The most distinctive feature of this site is a proline. It sits on a helix of the target, with a leucine right after it and a glutamate three residues before it, so greasy and charged surface lie side by side. The target is the DUF6973 domain-containing protein from Dokdonia, and the binder is a nanobody. What should a binder place against such a patch? Every structure and every outcome discussed here is a model's prediction; none has been measured at the bench.

Target sequence: MNVWAVVKSMDFKQLWSLFWLSARHPRFVIPTIRGTRKTVAICNKHYGKKQHLNGPENAFRHALWNMLIVHLSVRRGLPLQRSLAWAKRFTDLHEDFSPNAPLERAMDLHNNRVGRDLITSLCGQDEEQLVTQLLEMVPLSRKRTSLKEIQPCDTILVHLE

Starting nanobody sequence: QVQLVETGGGLVQAGGSLRLSCVASGGLSGVVAVGWFRQAPGKERDFVAGILLRSGFTYYQDSVKGRFTISRDNAKNTVYLQMNSLKPEDTAVYYCKAVKRKGPNSWEFDEVWGRGTLVTVSS

Predicted complex (target, then binder):
């Protein structure tokens, strides 16, 4: 995910929302940029373009993104609960920018939350261990075909295809 | 080559218990994760519980959390699903699935399914 490509694709309302969010929480900016760049690099290495479709590889990308934002924030001394709240607000804003169908949006929001829930359980592990465990979960992910089936309480990655 | 055989299925009264076993012939060498799935009549195969073999991390579908426990015995190359407080809604064919690394140091995976074992929970 190239930061400049994302910024260039945003309309004024989206840029204003990003500006206000970043201005209110400046200590989260660096870990968010680093977490995003690491997520892009890891996903490109393992999945290439499949990560942008609706399969298990996309589920991995969304969960890893949230995990790494939180992990890197906590390593910079930010409190865990504030880091979780930040990751949620930031990735929710990203999903608001995306022109996705309601089912695809629900899937992405769910997998974002799975990543945040998993980092709480996996606290204290290093980055390589976090990535390894999430990679191992991808083949066990669930296929879902309706909004009703996507449960907000599940800690299981979901995909449409 | 890993082959999986599920055992322990059968008929049980509501509130009862069963323990399913997934035995990996050829051993669990290279297997990094095992999951239990179930397929109820007229439904798609759905995730029930998973275990990451290196870390021991376990996770569950919400409807079985607190009632089902996934575990392993390395010496027997076996993964278990302990099912307590069974409900008629748990009636399904239960399958185990192994996630195996394609080679040493590879992050590409082979996925292997067992043949399934039927669990029937009567009211």
């Amino acid at each position: 995910m190239n930061v400049w490509a994302v910024v260039k694709s945003m309309d004024f309302k989206q840029l204003w929302s990003l500006f206000w969010l970043s201005a209110r929480h400046p200590r989260f900016v660096i870990p968010t940029i680093r977490g995003t760049r690491k997520t892009v690099a890891i996903c490109n290495k393992h999945y290439g373009k499949k990560q942008h479709l609706n399969g298990p590889e996309n589920a991995f990308r969304h969960a890893l993104w949230n995990m790494l934002i939180v992990h890197l924030s906590v390593r910079r001394g930010l409190p865990l609960q504030r880091s979780l709240a930040w990751a949620k607000r930031f990735t929710d804003l990203h999903e608001d920018f995306s022109p996705n169908a309601p089912l695809e949006r629900a899937m992405d929001l769910h997998n974002n939350r799975v990543g945040r829930d998993l980092i709480t359980s996996l606290c204290g592990q290093d980055e390589e261990q976090l990535v390894t465990q999430l990679l191992e979960m991808v083949p066990l992910s669930r296929k879902r075909t309706s909004l009703k089936e996507i449960q907000p309480c599940d800690t299981i990655l979901v995909h449409l295809e | 080559q890993v082959q999986l055989v599920e055992t322990g299925g059968g008929l049980v009264q509501a509130g009862g218990s069963l323990r399913l076993s997934c035995v990996a012939s050829g051993g669990l060498s290279g297997v990094v994760a095992v999951g239990w799935f179930r397929q109820a009549p007229g439904k798609e195969r759905d995730f029930v519980a998973g275990i990451l073999l290196r870390s021991g991390f376990t996770y569950y579908q919400d409807s079985v959390k607190g009632r089902f426990t996934i575990s392993r015995d390395n010496a027997k190359n076996t993964v278990y699903l302990q099912m307590n407080s069974l409900k008629p809604e748990d009636t399904a064919v239960y399958y185990c699935k192994a996630v195996k690394r394609k080679g040493p140091n590879s992050w590409e995976f082979d996925e292997v399914w067992g043949r399934g074992t039927l669990v029937t929970v009567s009211s």

Residues are numbered sequentially along each chain, not by an antibody scheme. The proline is P139, the leucine L140, the glutamate E136. In the starting model, the binder's V99 and F109 (both CDR3) rest on P139, its F47 (framework) lies against L140, and its V32 and L52 (CDR1 and CDR2) cover E136. The first parent sequence is this starting design.

Problem: The first candidate carries three mutations, L52H in CDR2 with V99F and R101Y in CDR3. Can more polar and aromatic side chains serve this surface better?

Solution: The candidate is predicted to bind much more weakly, so the parent sequence stays. L52 lies against the target's Q133, E136 and M137; H52 hydrogen-bonds to Q133 and E136 but loses M137. F99 keeps V99's contacts with P139 and L140, and Y101 gains a hydrogen bond to E136. One possible reason is that the new polar contacts don't repay the lost greasy one, but the three mutations can't be separated.

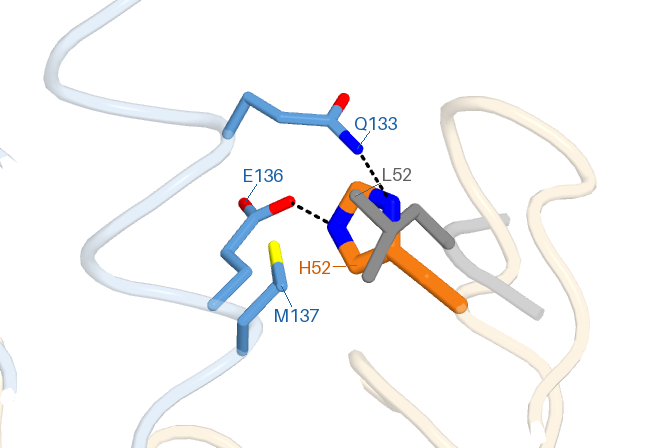
Close-up of L52H beside the target's Q133, E136 and M137, with the old side chain gray, the new one orange and the target's residues blue. The close-ups each come from a single predicted structure, whose polar contacts are dashed; the text follows the consensus of the predictions, so the two can differ.

Problem: V99A trims a CDR3 side chain that touches both P139 and L140. What happens when it shrinks?

Solution: This candidate is predicted to bind more tightly, and V99A enters the parent sequence. A99 still touches P139 but no longer L140. Elsewhere, the binder's A33 now reaches L140 and its R54 forms a salt bridge with E136. Perhaps the smaller side chain lets neighbors settle closer.

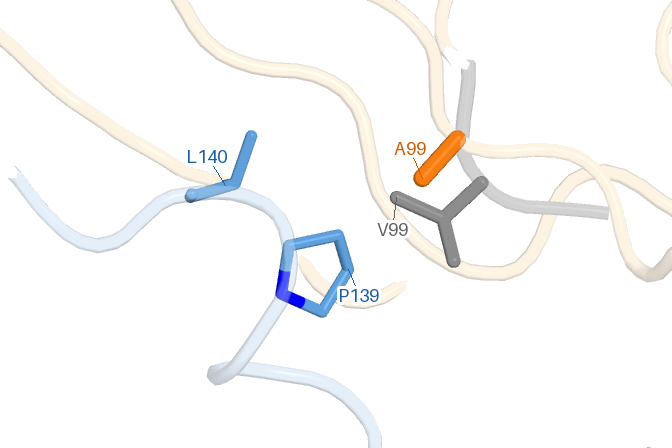
Close-up of V99A with the target's P139 and L140.

Problem: A33 in CDR1 now rests on L140. Does the larger, still greasy side chain of A33V suit the spot?

Solution: It is expected to help, and A33V joins V99A in the parent sequence. V33 covers both P139 and L140, where A33 reached only L140. The likely reason is simple: more hydrophobic surface against hydrophobic neighbors.

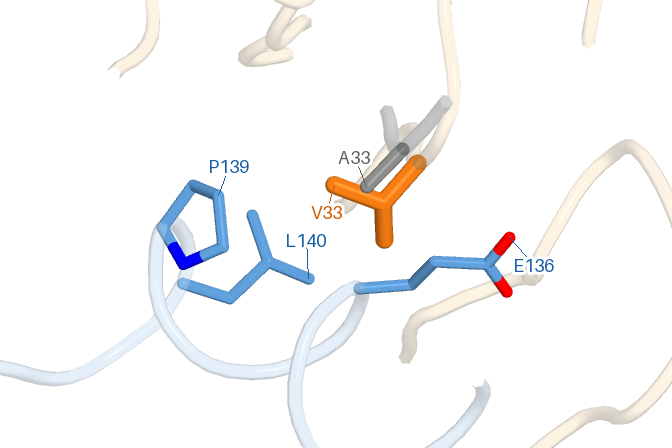
Close-up of A33V with the target's E136, P139 and L140.

Problem: At the same CDR1 position, V33N swaps a greasy side chain for a polar one of similar size. Could a hydrogen bond do the work instead?

Solution: The mutation is expected to hurt badly, and V33 stays. N33 does hydrogen-bond to the backbone of E136 and still touches L140, but it gives up P139. Probably a polar amide is a poor match for this greasy ground, and one hydrogen bond doesn't make up for it.

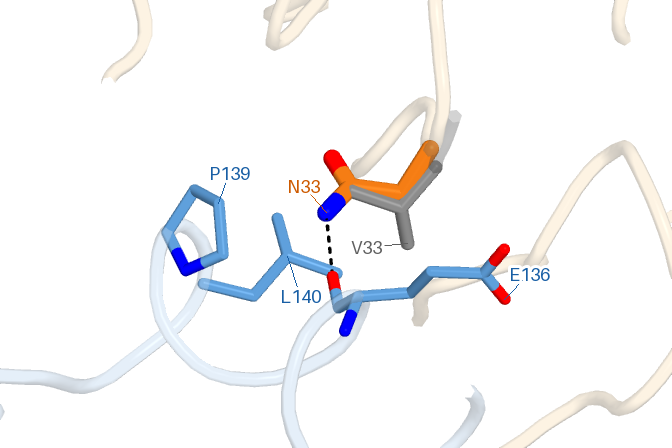
Close-up of V33N with the target's E136, P139 and L140.

Problem: F109, in CDR3, lies against P139. Would F109M, flexible and hydrophobic but not aromatic, do as well?

Solution: The candidate is predicted to bind more weakly, and the parent sequence is kept. The contacts alone don't show why: M109 still rests on P139, and the binder's R54 even gains contacts with T132 and E136. The loss of the aromatic ring is a plausible cause.

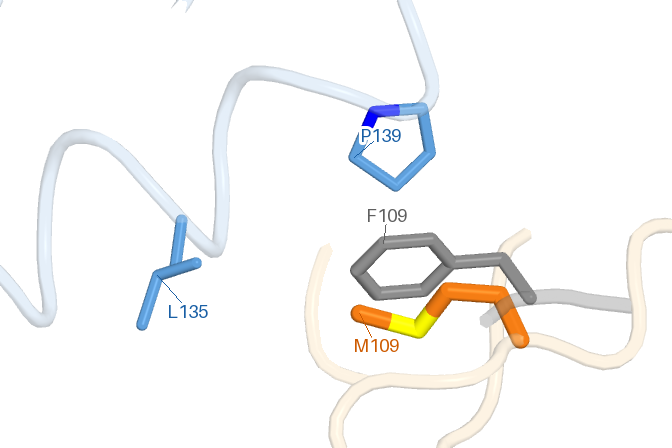
Close-up of F109M with the target's L135 and P139.

Problem: Three CDR2 mutations arrive together, S55Y, F57Q and Y59T. One adds an aromatic ring and two remove one. How does the exchange balance?

Solution: No real change is predicted, so the parent sequence stands. Y55 gains contact with T132, Q133 and E136, where S55 had almost none. Q57 keeps only L122 of the three residues F57 covers (L118, S121 and L122), and T59 loses its firm hold on M137. Gains and losses may cancel, though the trio hides what each mutation does.

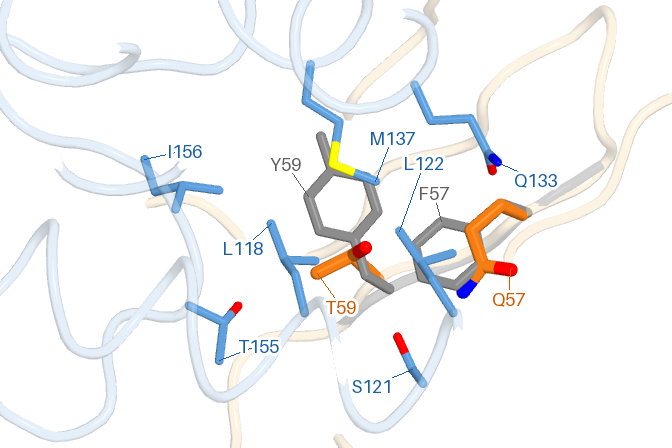
Close-up of F57Q and Y59T with the target's L118, S121, L122, Q133, M137, T155 and I156.

Problem: V32 in CDR1 touches E136. V32T keeps the shape but adds a hydroxyl. Does that matter next to a glutamate?

Solution: The candidate is predicted to bind about as well as the parent sequence, which remains. T32 touches E136 just as V32 does, with no hydrogen bond appearing, so the unchanged outcome fits the unchanged contact.

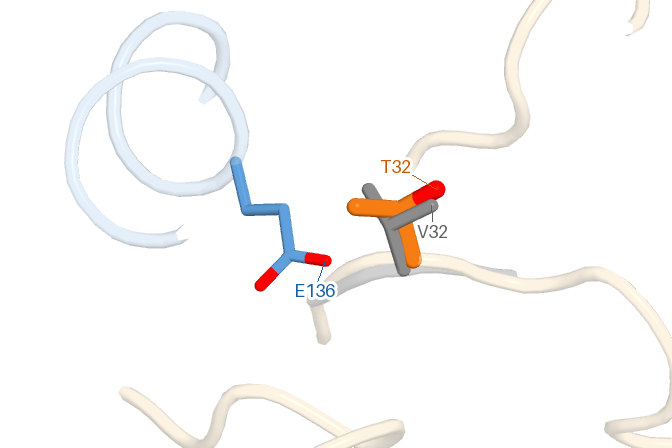
Close-up of V32T with the target's E136.

Problem: E111, late in CDR3, rests against P139. E111D keeps the negative charge and shortens the side chain. Is charge all that counts?

Solution: The mutation is expected to hurt, and E111 stays. D111 has no steady contact with the target, so the touch on P139 is gone; the binder's F57 also lets go of S121. The shorter side chain probably can't reach.

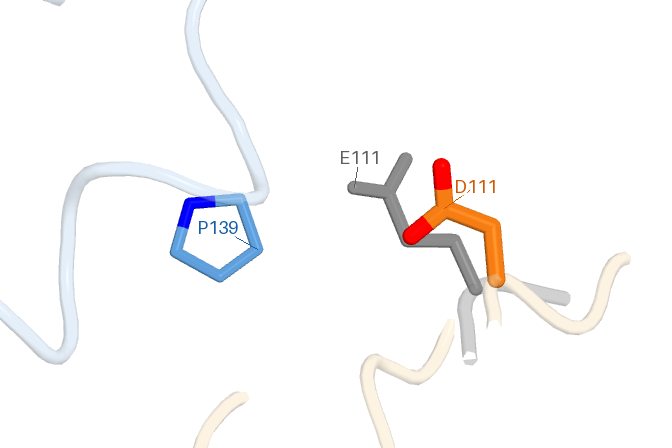
Close-up of E111D with the target's P139.

Problem: The next candidate combines R54G in CDR2 with E108N and F109Y in CDR3. R54 holds a salt bridge with E136, E108 touches nothing on the target, and F109 rests on P139. What does the set do?

Solution: It is predicted to make little difference, and the parent sequence is retained. G54 loses the salt bridge, but the binder's R101 forms one with E136 instead. N108 still has no contact. Y109 keeps P139 and hydrogen-bonds to the backbone of L135. The replacement salt bridge may offset the lost one, but no single mutation can be judged here.

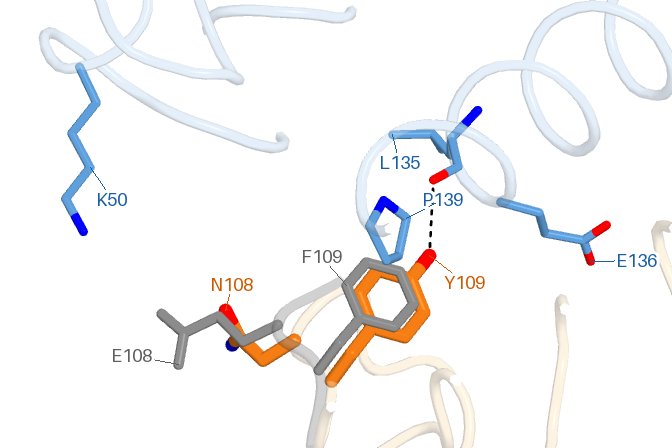
Close-up of F109Y and E108N with the target's K50, L135, E136 and P139.

Problem: Y59 in CDR2 lies on M137. Y59F removes only its hydroxyl. Was that group earning its place?

Solution: Apparently not: binding is predicted to be unchanged, and Y59 stays. F59 keeps M137 and adds L140, while the binder's K97 loses its contact with L140. The hydroxyl had no hydrogen bond to the target, which fits the result.

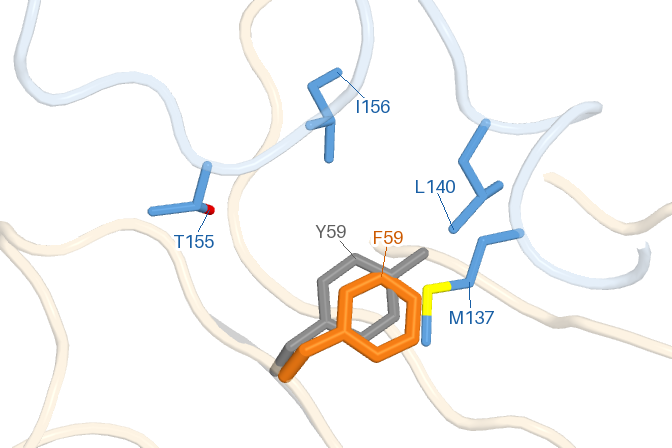
Close-up of Y59F with the target's M137, L140, T155 and I156.

Problem: Three loops change at once: V33L in CDR1, L52N in CDR2 and K97V in CDR3. Can a bigger greasy group at 33 go with a polar one at 52 and an uncharged one at 97?

Solution: The candidate is predicted to bind more weakly, so none of the three is adopted. L33 keeps L140 but loses P139. N52 trades contacts with Q133, E136 and M137 for a hydrogen bond to E136. V97 has no steady contact, whereas K97 hydrogen-bonds to the backbone of P139. Lost contacts probably outweigh the gain, but the blame can't be divided.

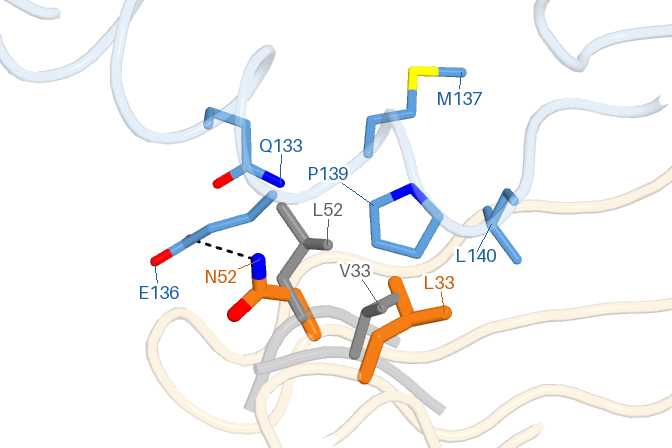
Close-up of V33L and L52N with the target's Q133, E136, M137, P139 and L140.

Problem: E108 in CDR3 makes no steady contact in the parent sequence. What does E108D, the same charge on a shorter side chain, change?

Solution: Essentially nothing, by prediction, and E108 is kept. D108 makes no steady contact either, so the interface gives no reason to expect a shift.

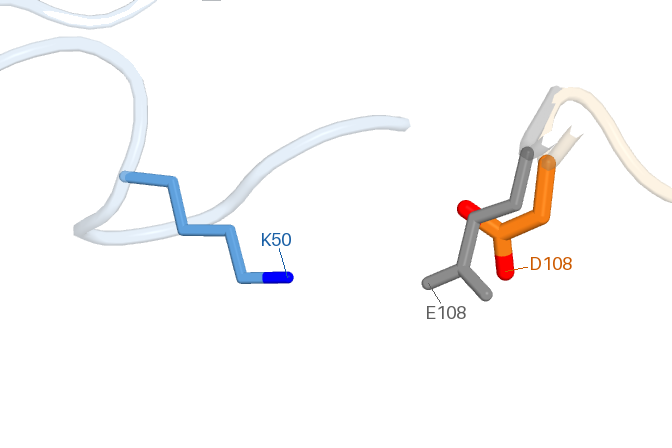
Close-up of E108D with the target's K50.

Problem: Back to CDR1, where V32A cuts the side chain down. Does the contact with E136 need valine's bulk?

Solution: The prediction says no: binding is about level with the parent sequence, which is unchanged. A32 still touches E136, so the extra bulk seems to add little.

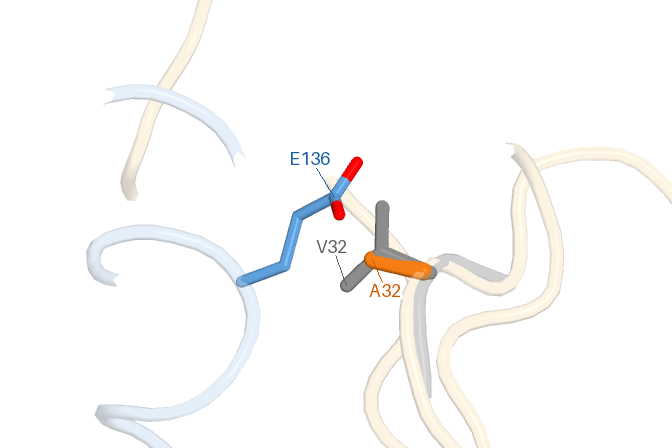
Close-up of V32A with the target's E136.

Problem: G50 in CDR2 barely meets L140. G50F puts a large aromatic ring there. Is more contact always better?

Solution: Not here: the candidate is predicted to do no better and no worse, and G50 stays. F50 covers M137, L140 and I156, but the binder's V33 loses P139 and its Y59 loses M137. The bulky ring may simply displace contacts that were already there.

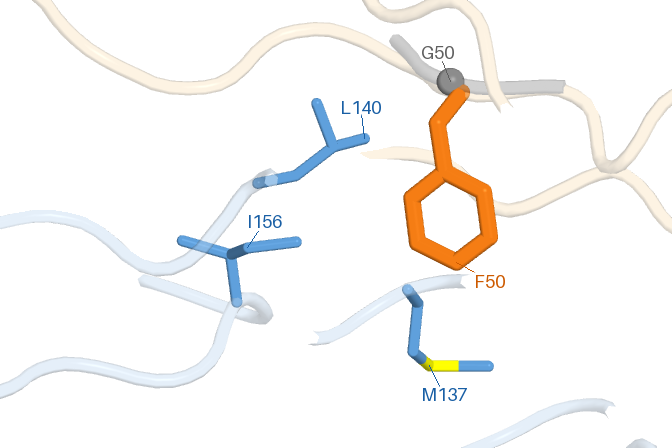
Close-up of G50F with the target's M137, L140 and I156.

Problem: The next trio is R54Y and Y59H in CDR2 with P104D in CDR3. R54 holds the salt bridge with E136, Y59 rests on M137, and P104 touches nothing. Is the exchange worthwhile?

Solution: The candidate is predicted to bind more tightly, and all three mutations join V99A and A33V in the parent sequence. Y54 barely meets E136, so the salt bridge is gone. H59 covers L118, M137 and T155 and hydrogen-bonds to T155, including its backbone. D104 has no steady contact. The new hold on T155 is a plausible source of the gain, but no candidate isolates it.

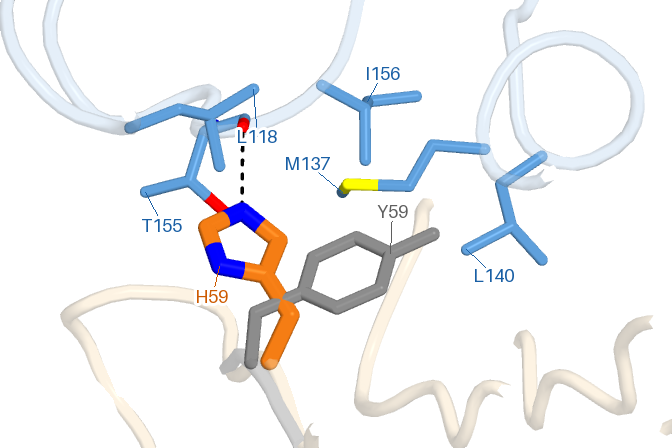
Close-up of Y59H with the target's L118, M137, L140, T155 and I156.

Problem: V34 in CDR1 lies just short of L140. V34P offers another hydrophobic side chain, but a rigid one. Will the loop accept it?

Solution: The mutation is expected to hurt severely, and V34 stays. The contacts don't explain this: P34 rests on L140, and the backbones of the binder's L53 and Y54 gain hydrogen bonds to E136, although L52 loses M137. Proline's rigidity may disturb the binder's own loop.

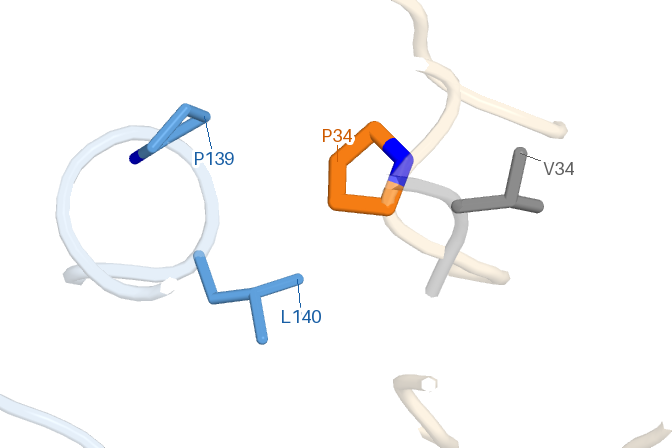
Close-up of V34P with the target's P139 and L140.

Problem: F109 now lies on both L135 and P139. F109D puts a negative charge there. What becomes of the greasy contact?

Solution: The candidate is predicted to bind far more weakly, and F109 is kept. The model can't place this variant reliably on the target, so its contacts can't be read. A charged, smaller side chain is probably a poor partner for leucine and proline.

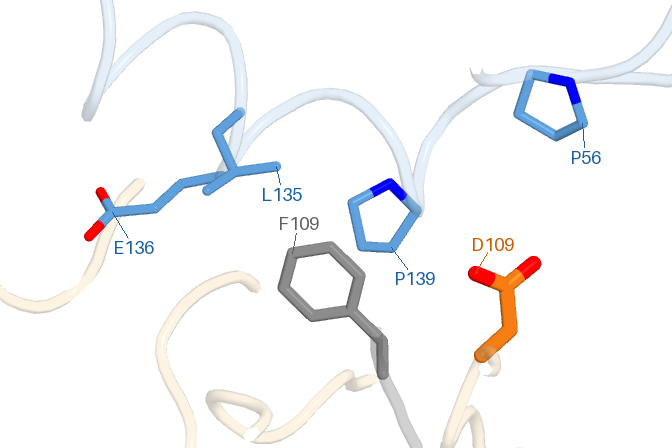
Close-up of F109D, laid onto the earlier design's pose, with the target's P56, L135, E136 and P139.

The best design overall is therefore the parent sequence carrying V99A, A33V, R54Y, Y59H and P104D. It is predicted to bind much more tightly than the starting nanobody.

Final nanobody sequence: QVQLVETGGGLVQAGGSLRLSCVASGGLSGVVVVGWFRQAPGKERDFVAGILLYSGFTHYQDSVKGRFTISRDNAKNTVYLQMNSLKPEDTAVYYCKAAKRKGDNSWEFDEVWGRGTLVTVSS

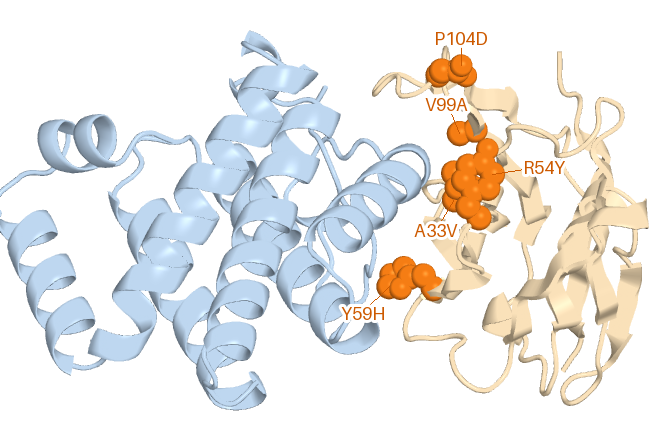
The whole final complex, with the target pale blue, the binder pale orange and the side chains that differ from the start shown as orange spheres.

So what does this target want from a binder? Around P139 and L140, the predictions favor hydrophobic side chains of the right size: valine at binder position 33, where asparagine fares badly, and small alanine at 99. Position 109 favors an aromatic ring; methionine and especially aspartate lose ground, while tyrosine is tolerated in a mixed set. Position 111 favors glutamate's full length. Leucine at 52 looks worth keeping, since histidine and asparagine there both appear in weaker candidates, though never alone. K97 deserves the same cautious respect.

Near T155, histidine at 59 is promising but unproven by itself. Position 32 accepts valine, threonine or alanine equally. The salt bridge from R54 to E136 seems dispensable, because the best design lacks it. In the final model W107 lies among H46, Y47 and L135, and D46 pairs with R144; neither residue was varied, so their importance is only inferred. What to avoid, by these predictions, is polar or charged groups on the greasy patch, proline at 34, and the assumption that more contact always means tighter binding.